The target is an OmpR/PhoB-type domain-containing protein.

Target sequence: MQRTAQVDGRQLDLTYLEFELLAHLVAHPGRVHSRDHLVSTVWGYGHVGDGRTVDVHIARLRRKLGAGHRDTIRTVRRVGYKYVPAAAH

Starting minibinder: SEAEKALEKLYEAIKEEFEKEGKEEKLKRLDKMMKTARERLRKGEAHIFILLYLQYKLKKVGVDIEDPKVKRLIDDFRKYLFQ

Modelled complex:
Amino acid sequence: MQRTAQVDGRQLDLTYLEFELLAHLVAHPGRVHSRDHLVSTVWGYGHVGDGRTVDVHIARLRRKLGAGHRDTIRTVRRVGYKYVPAAAH
Amino acid sequence: SEAEKALEKLYEAIKEEFEKEGKEEKLKRLDKMMKTARERLRKGEAHIFILLYLQYKLKKVGVDIEDPKVKRLIDDFRKYLFQ
């Protein structure tokens, strides 16, 4: 089941896993999450996948968030990803 | 603001439910998440991210976010997603 949200006047159609990944990052602003941590937390400890699954989902999230919000998802080179809130307007 | 009023209505409804059930630890967690949500709202964080934060944290404290009463309160807040 897809979870729908809107940003900047556009409907944001996220898959279940995209929603869970984004929600997890947003719940912990500034915290750097390794790819392995994100796999175990979002996909579950029984998941055999690797960090490429996380990378693909992050790319999809950035694309869906658009130019106005993609920079809130930050890559920390060789470590993982974090969410940093945009500055107040 | 209307977003702040909607947020407080959500808080009051859930708080009332936890008080009836004597769930002191959940009340403490609710108060903490609401303090964070208010701060993020005051700092101008986009409302969609505040909503995502709330839905995630409410699920963690055991609130059924599919409950019609809770969904209505979330939907009231959702109408301010673009500011």

All structures and outcomes here come from computation, not from experiment.

Y53W with F82W: predicted binding deteriorates versus the starting design, our first template. The binder's Y53, on helix 3, rests against target A27, while its loop residue F82 lies against target Q6, D8 and G9. The new design cannot be placed reliably on the target. Tryptophan may be too bulky at either site, but the pair cannot tell us which.

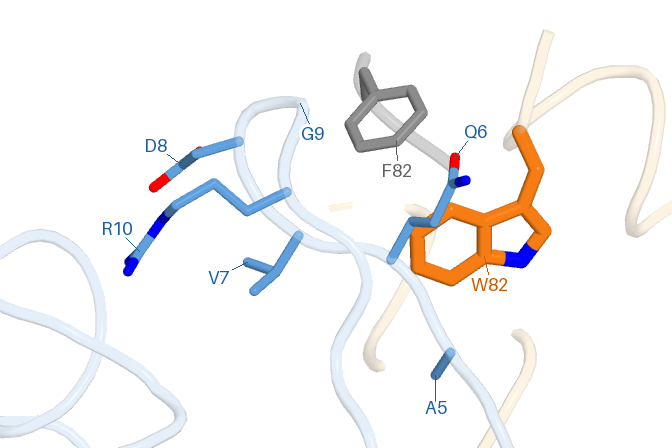
F82W laid onto the earlier pose near target Q6, D8 and G9, with the old side chain gray, the new one orange and target residues blue. Throughout, dashed lines are the polar contacts of just the one model drawn; only those that persist from model to model count as bonds in the text.

What L52V produces is tighter predicted binding. Leucine at this helix 3 position touches target F19 and L22; valine keeps both and adds A23. An unfavorable approach between two positive residues, binder K59 and target R3, also disappears. Perhaps the shorter side chain lets the helix settle more comfortably on this hydrophobic patch. This design becomes the template.

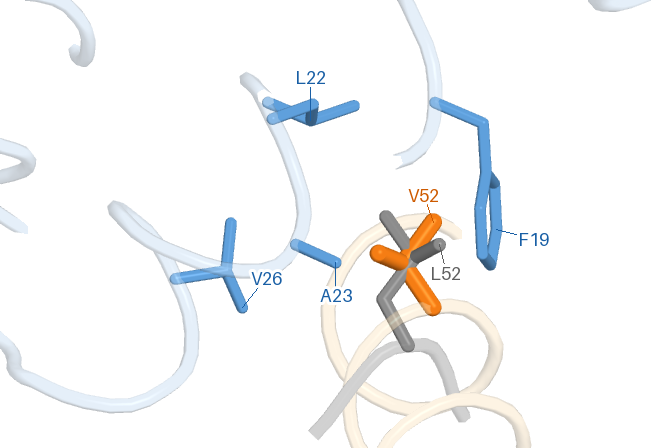
L52V beside target F19, L22, A23 and V26.

The way I see it, K43H with E45I is a large loss for predicted binding. Binder K43, on helix 2, only grazes target A88, but the loop residue E45 hydrogen-bonds to target Y83 and lies against Y83 and P85. No dependable complex emerges after the change. Isoleucine's side chain cannot accept that hydrogen bond, so I suspect E45I, although neither substitution is tested alone.

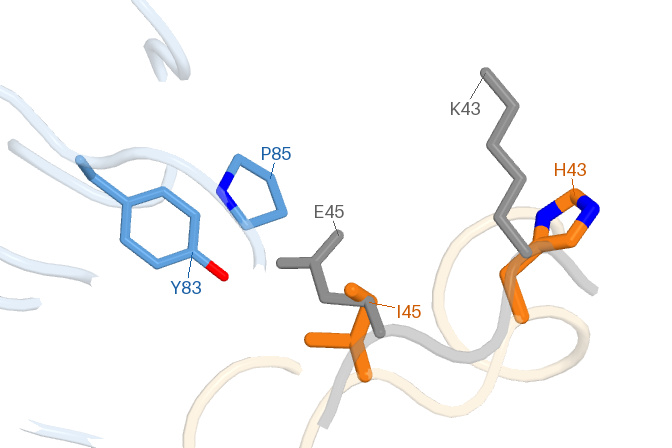
E45I and K43H with target Y83 and P85.

G44F with Y56H: modelled binding falls far below the template's. The binder's loop residue G44 just brushes target A88, whereas its Y56, on helix 3, covers target A23, H24 and A27 and hydrogen-bonds to H24. The new binding position is uncertain. Histidine offers less hydrophobic surface, and replacing glycine may strain the loop; either could matter.

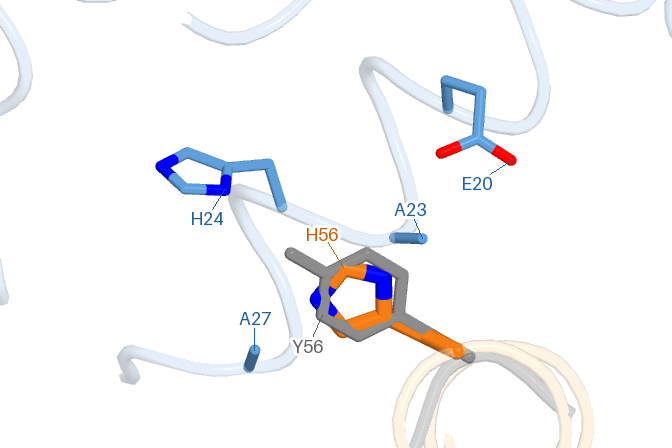
Y56H near target E20, A23, H24 and A27.

What A46E produces, where the target is concerned, is much weaker predicted binding. This loop alanine hardly reaches target H69. Glutamate makes fuller contact with that histidine, but the binder shifts position. I infer that a larger, charged side chain fits poorly here, so gaining a contact need not help the whole interface.

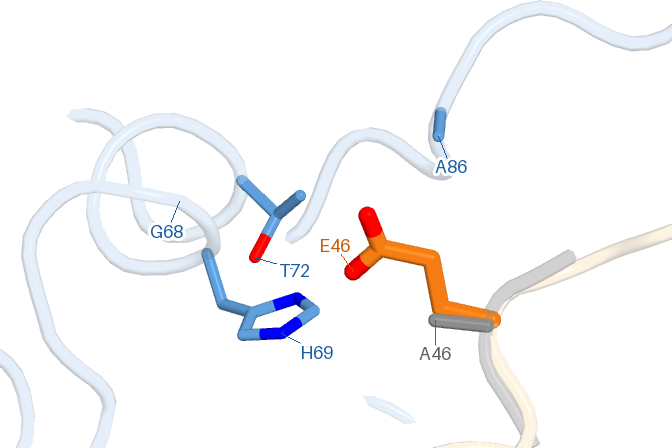
A46E among target G68, H69, T72 and A86.

I read I48F with Q55T as a non-event for predicted binding. Both sit on helix 3. Phenylalanine keeps isoleucine's contact with target L12 and adds L22, while threonine touches target F19 as glutamine does. Both seem tolerated, though opposing effects could cancel, and neither is carried forward.

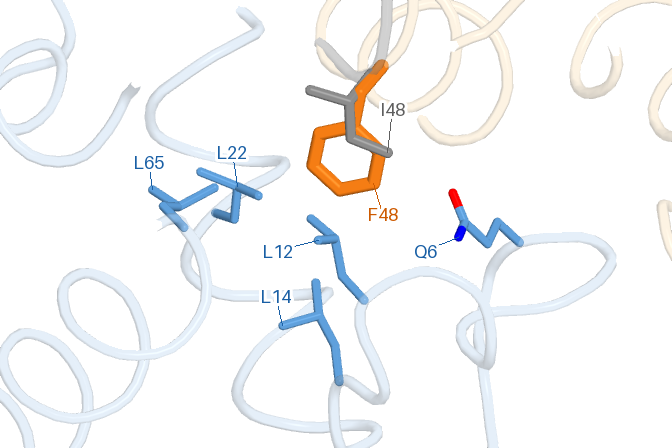
I48F near target L12, L14, L22 and L65.

A46L with F82L: predicted binding deteriorates sharply. Binder L46 reaches target V7 and H69, but binder E45 stops packing against target Y83, and binder F49 loses target H69. Position 82 has no lasting contact in either this template or the new design. As with A46E, extra bulk at 46 seems to unsettle the fit, although F82L may contribute.

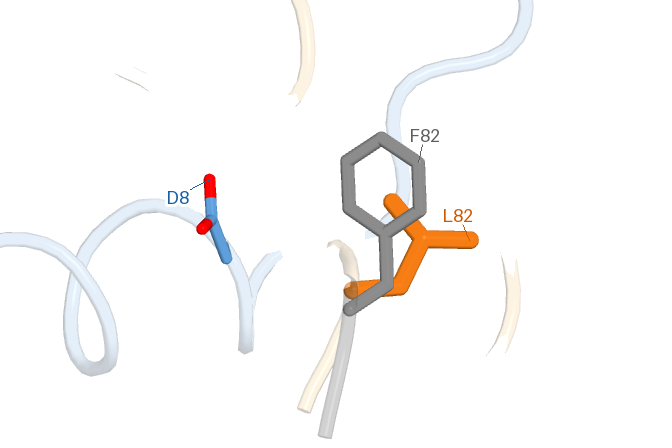
F82L near target D8, with the old binder laid onto the new pose.

What Y56F produces is essentially unaltered binding in the prediction. Phenylalanine still covers target A23, H24 and A27 but lacks the hydroxyl that hydrogen-bonds to H24. This clean comparison suggests that the ring matters more than the hydrogen bond. The template keeps its tyrosine.

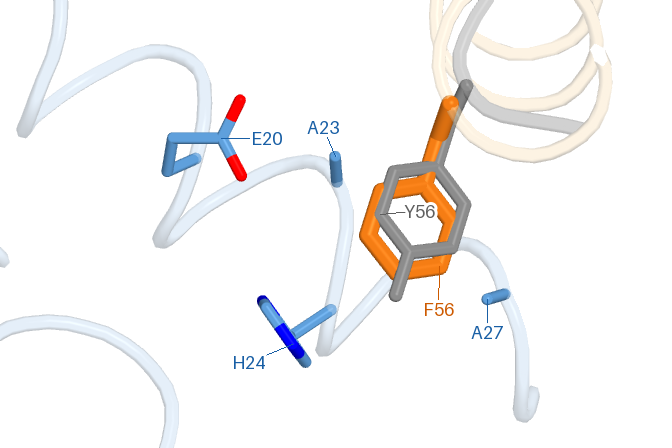
Y56F beside target E20, A23, H24 and A27.

To my eye, Y53K with K59R is a heavy loss for modelled binding. In the template, binder Y53 skims target V26 and A27, and binder K59, also on helix 3, forms a salt bridge with target E20. The new design has no trustworthy placement. Arginine preserves the positive charge, so the likelier problem is trading an aromatic ring for a charge beside nonpolar residues, though that remains a guess.

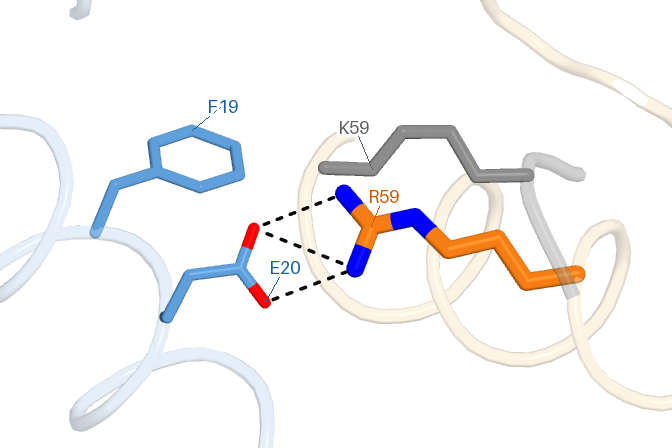
K59R with target F19 and E20.

F49L with Q55S: predicted binding drops steeply against the template. Binder F49, on helix 3, nestles among target L22, V26, L65, H69, T72 and Y83, while binder Q55 touches target F19. With both side chains shortened, no convincing complex is found. Leucine may underfill the ring's pocket, but its effect cannot be separated from serine's.

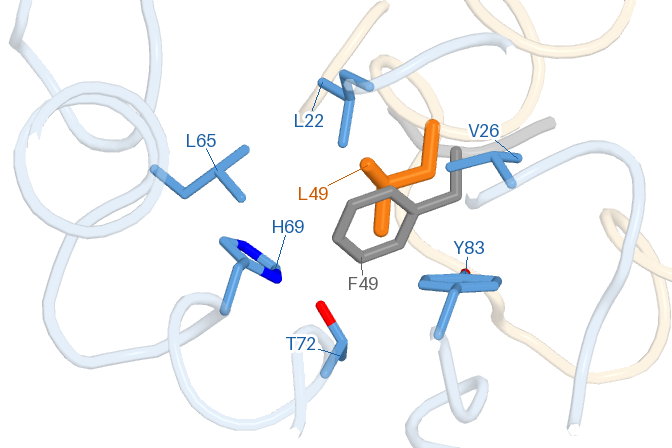
F49L among target L22, V26, L65, H69, T72 and Y83.

What R40E and V52I produce together is far weaker computed binding. From helix 2, binder R40 donates a hydrogen bond to the backbone of target V26, which glutamate's side chain cannot do. Binder V52 sits against target F19, L22 and A23, where isoleucine would restore the bulk removed earlier. Both explanations are plausible, and there is no reliable structure to check them against.

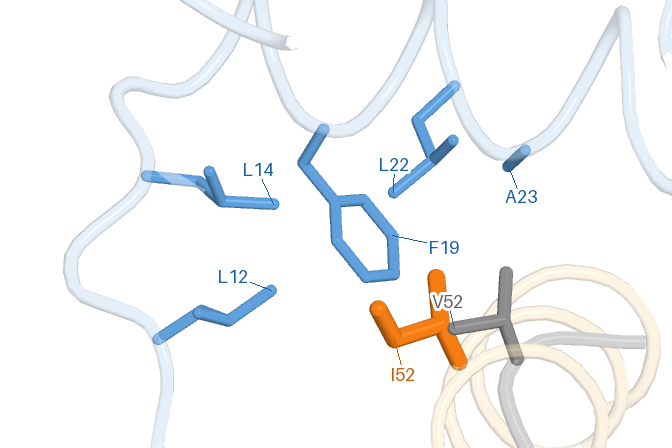
V52I near target F19, L22 and A23.

As I see it, R40I with Y53M is a major loss for predicted binding. Isoleucine cannot reproduce arginine's hydrogen bond to the target V26 backbone, and methionine replaces the ring that lightly touches target V26 and A27. Where this design would sit is unresolved, so neither substitution can take the blame alone.

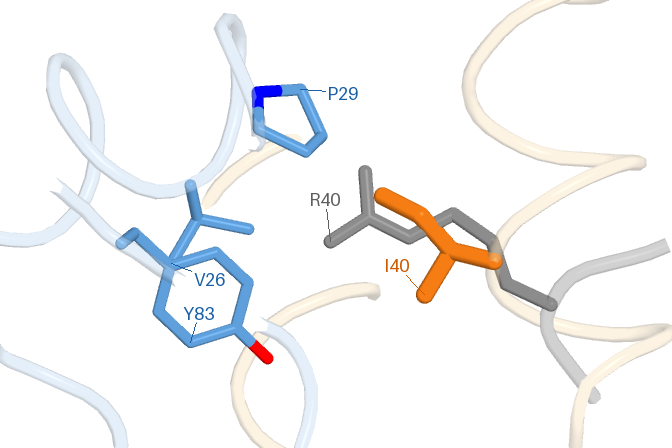
R40I beside target V26, P29 and Y83.

H47K with F82K: predicted binding improves over the template. Neither position 47, on helix 3, nor position 82, in the terminal loop, holds a consistent target contact before or after, so contacts do not explain the gain. Lysine may simply suit solvent-facing sites. Both substitutions join L52V in the template.

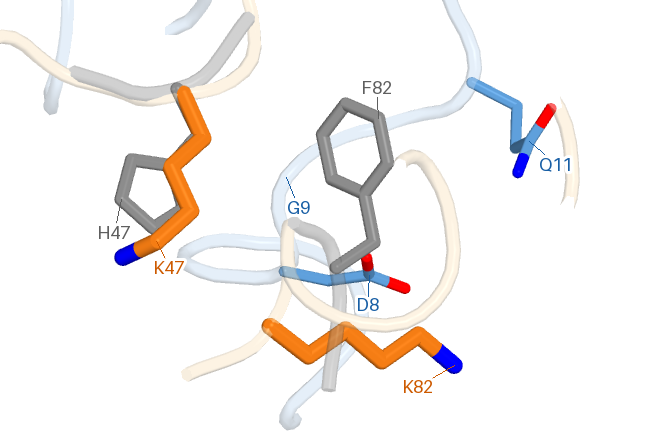
F82K and H47K with target D8, G9 and Q11.

What R40M with F49L yields is much weaker modelled binding. Methionine gives up the hydrogen bond to target V26 and only grazes target Y83. Leucine touches target L22 and T72, where phenylalanine reaches V26, L65, H69, T72 and Y83. The binder shifts: its E45 leaves target P85 to touch A86 and hydrogen-bond to that backbone, and its A46 meets target H69. These new contacts apparently cannot replace the old ones.

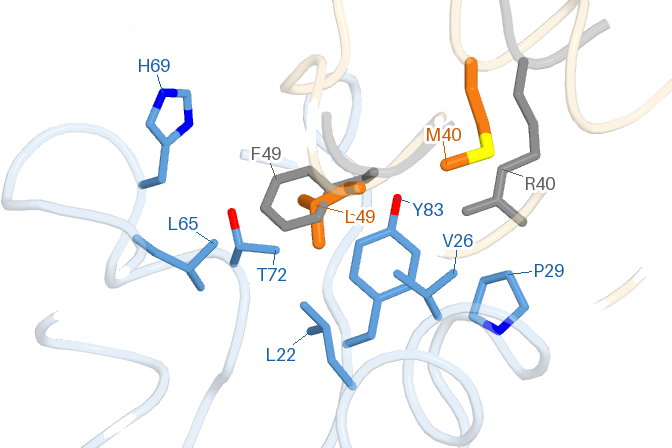
F49L and R40M among target L22, V26, P29, T72 and Y83.

I count R40N with Q55L as a large loss for predicted binding. Asparagine can donate hydrogen bonds, but it is probably too short to reach the target V26 backbone as arginine does. Binder Q55 makes only glancing contact with target F19 in this template. The new complex is too uncertain to inspect. Different replacements of R40 keep accompanying large losses, which implicates it without isolating it.

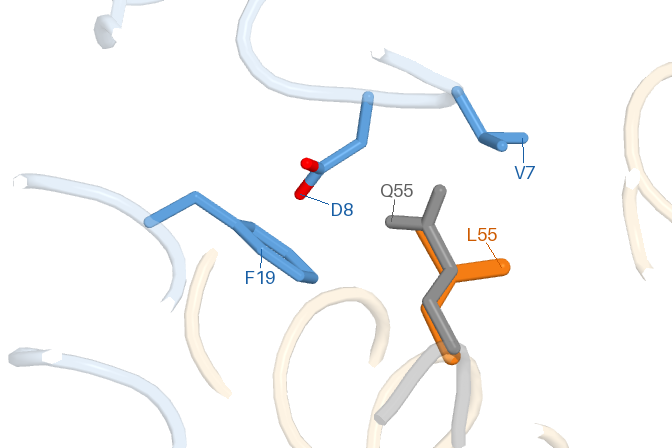
Q55L near target V7, D8 and F19.

F49I: computed binding deteriorates versus the template. Isoleucine keeps target V26 and Y83 but loses L65, H69 and T72. Because this substitution stands alone, the cost belongs to position 49. Hydrophobicity alone seems insufficient; the pocket appears to favor a broad ring, which also fits both designs containing F49L.

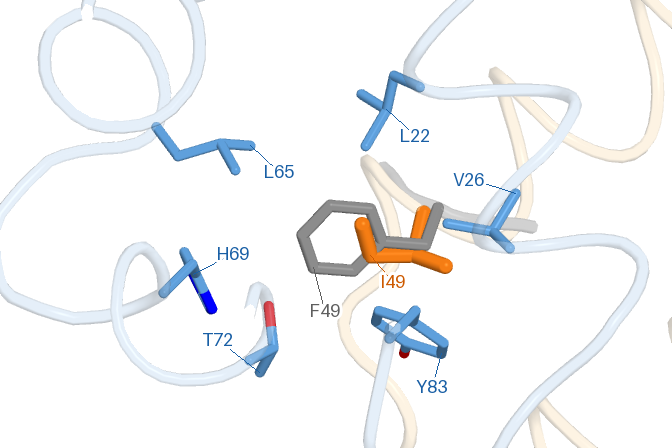
F49I among target V26, L65, H69, T72 and Y83.

What E12K and M33F produce is tighter predicted binding. Position 12, on helix 1, and position 33, on helix 2, make no persistent target contact in either form, but binder R40 now also rests against target P29. The effect may be indirect, through the binder's own helix packing or overall charge. Neither substitution earns separate credit, and both enter the template.

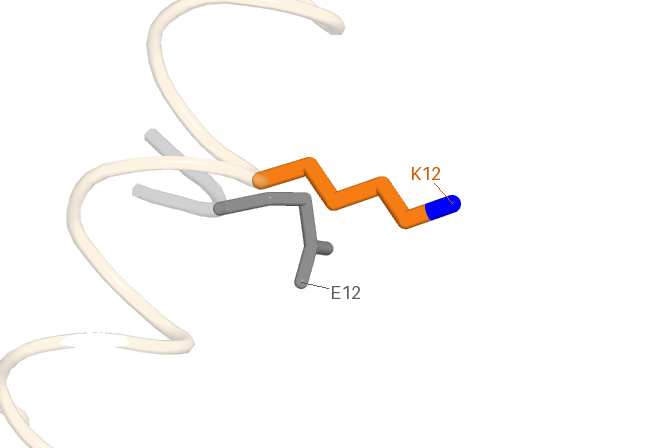
E12K, with no target residue close enough to be drawn.

The way I see it, I48S with Y53K is a severe loss for predicted binding. In the template, binder I48 lies against target L12 and H69, and binder Y53 against target A27. A small polar serine and a charged lysine would probably give up much of that nonpolar packing, though no credible arrangement emerges to confirm it. The template is unchanged.

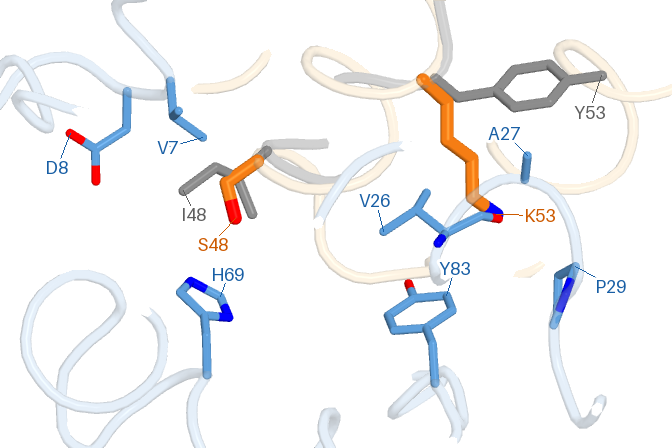
I48S and Y53K laid onto the earlier pose, near target V26, A27, H69 and Y83.

The best design overall carries E12K, M33F, H47K, L52V and F82K. Its interface is modelled with confidence, and it is predicted to bind far better than the starting design.

Final sequence: SEAEKALEKLYKAIKEEFEKEGKEEKLKRLDKFMKTARERLRKGEAKIFILVYLQYKLKKVGVDIEDPKVKRLIDDFRKYLKQ

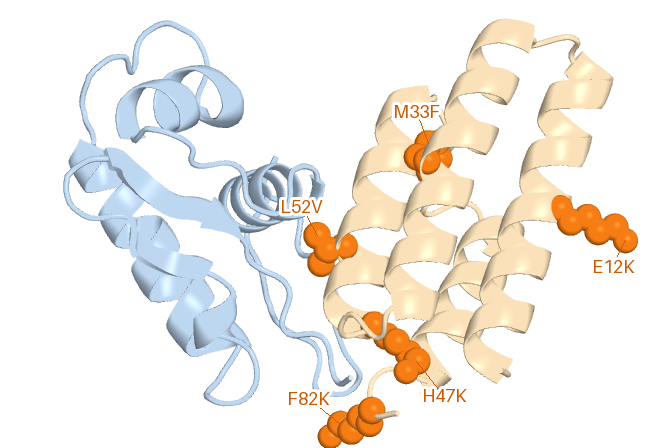
The whole final complex, with the target pale blue, the binder pale orange and side chains that differ from the start as orange spheres.

For this target, the predictions favor a binder that presents a hydrophobic face along helix 3. They prefer phenylalanine at 49, in the pocket formed by target V26, L65, H69 and Y83, and a compact valine at 52, against target F19, L22, A23 and V26. Position 56 takes tyrosine or phenylalanine over target A23 and A27. Paired substitutions suggest keeping a sizeable hydrophobic residue at 48, near target L12, and tyrosine at 53, against target A27.

Around that face, the favored designs retain three polar links: binder R40 to the target V26 backbone, binder E45 to target Y83, and binder K59 to target E20, although none is tested alone. Away from direct contact, the predictions favor the binder pairs K47 with K82 and K12 with F33. They argue against enlarging A46, replacing the F49 ring with an aliphatic side chain, putting lysine at 53, or giving up R40.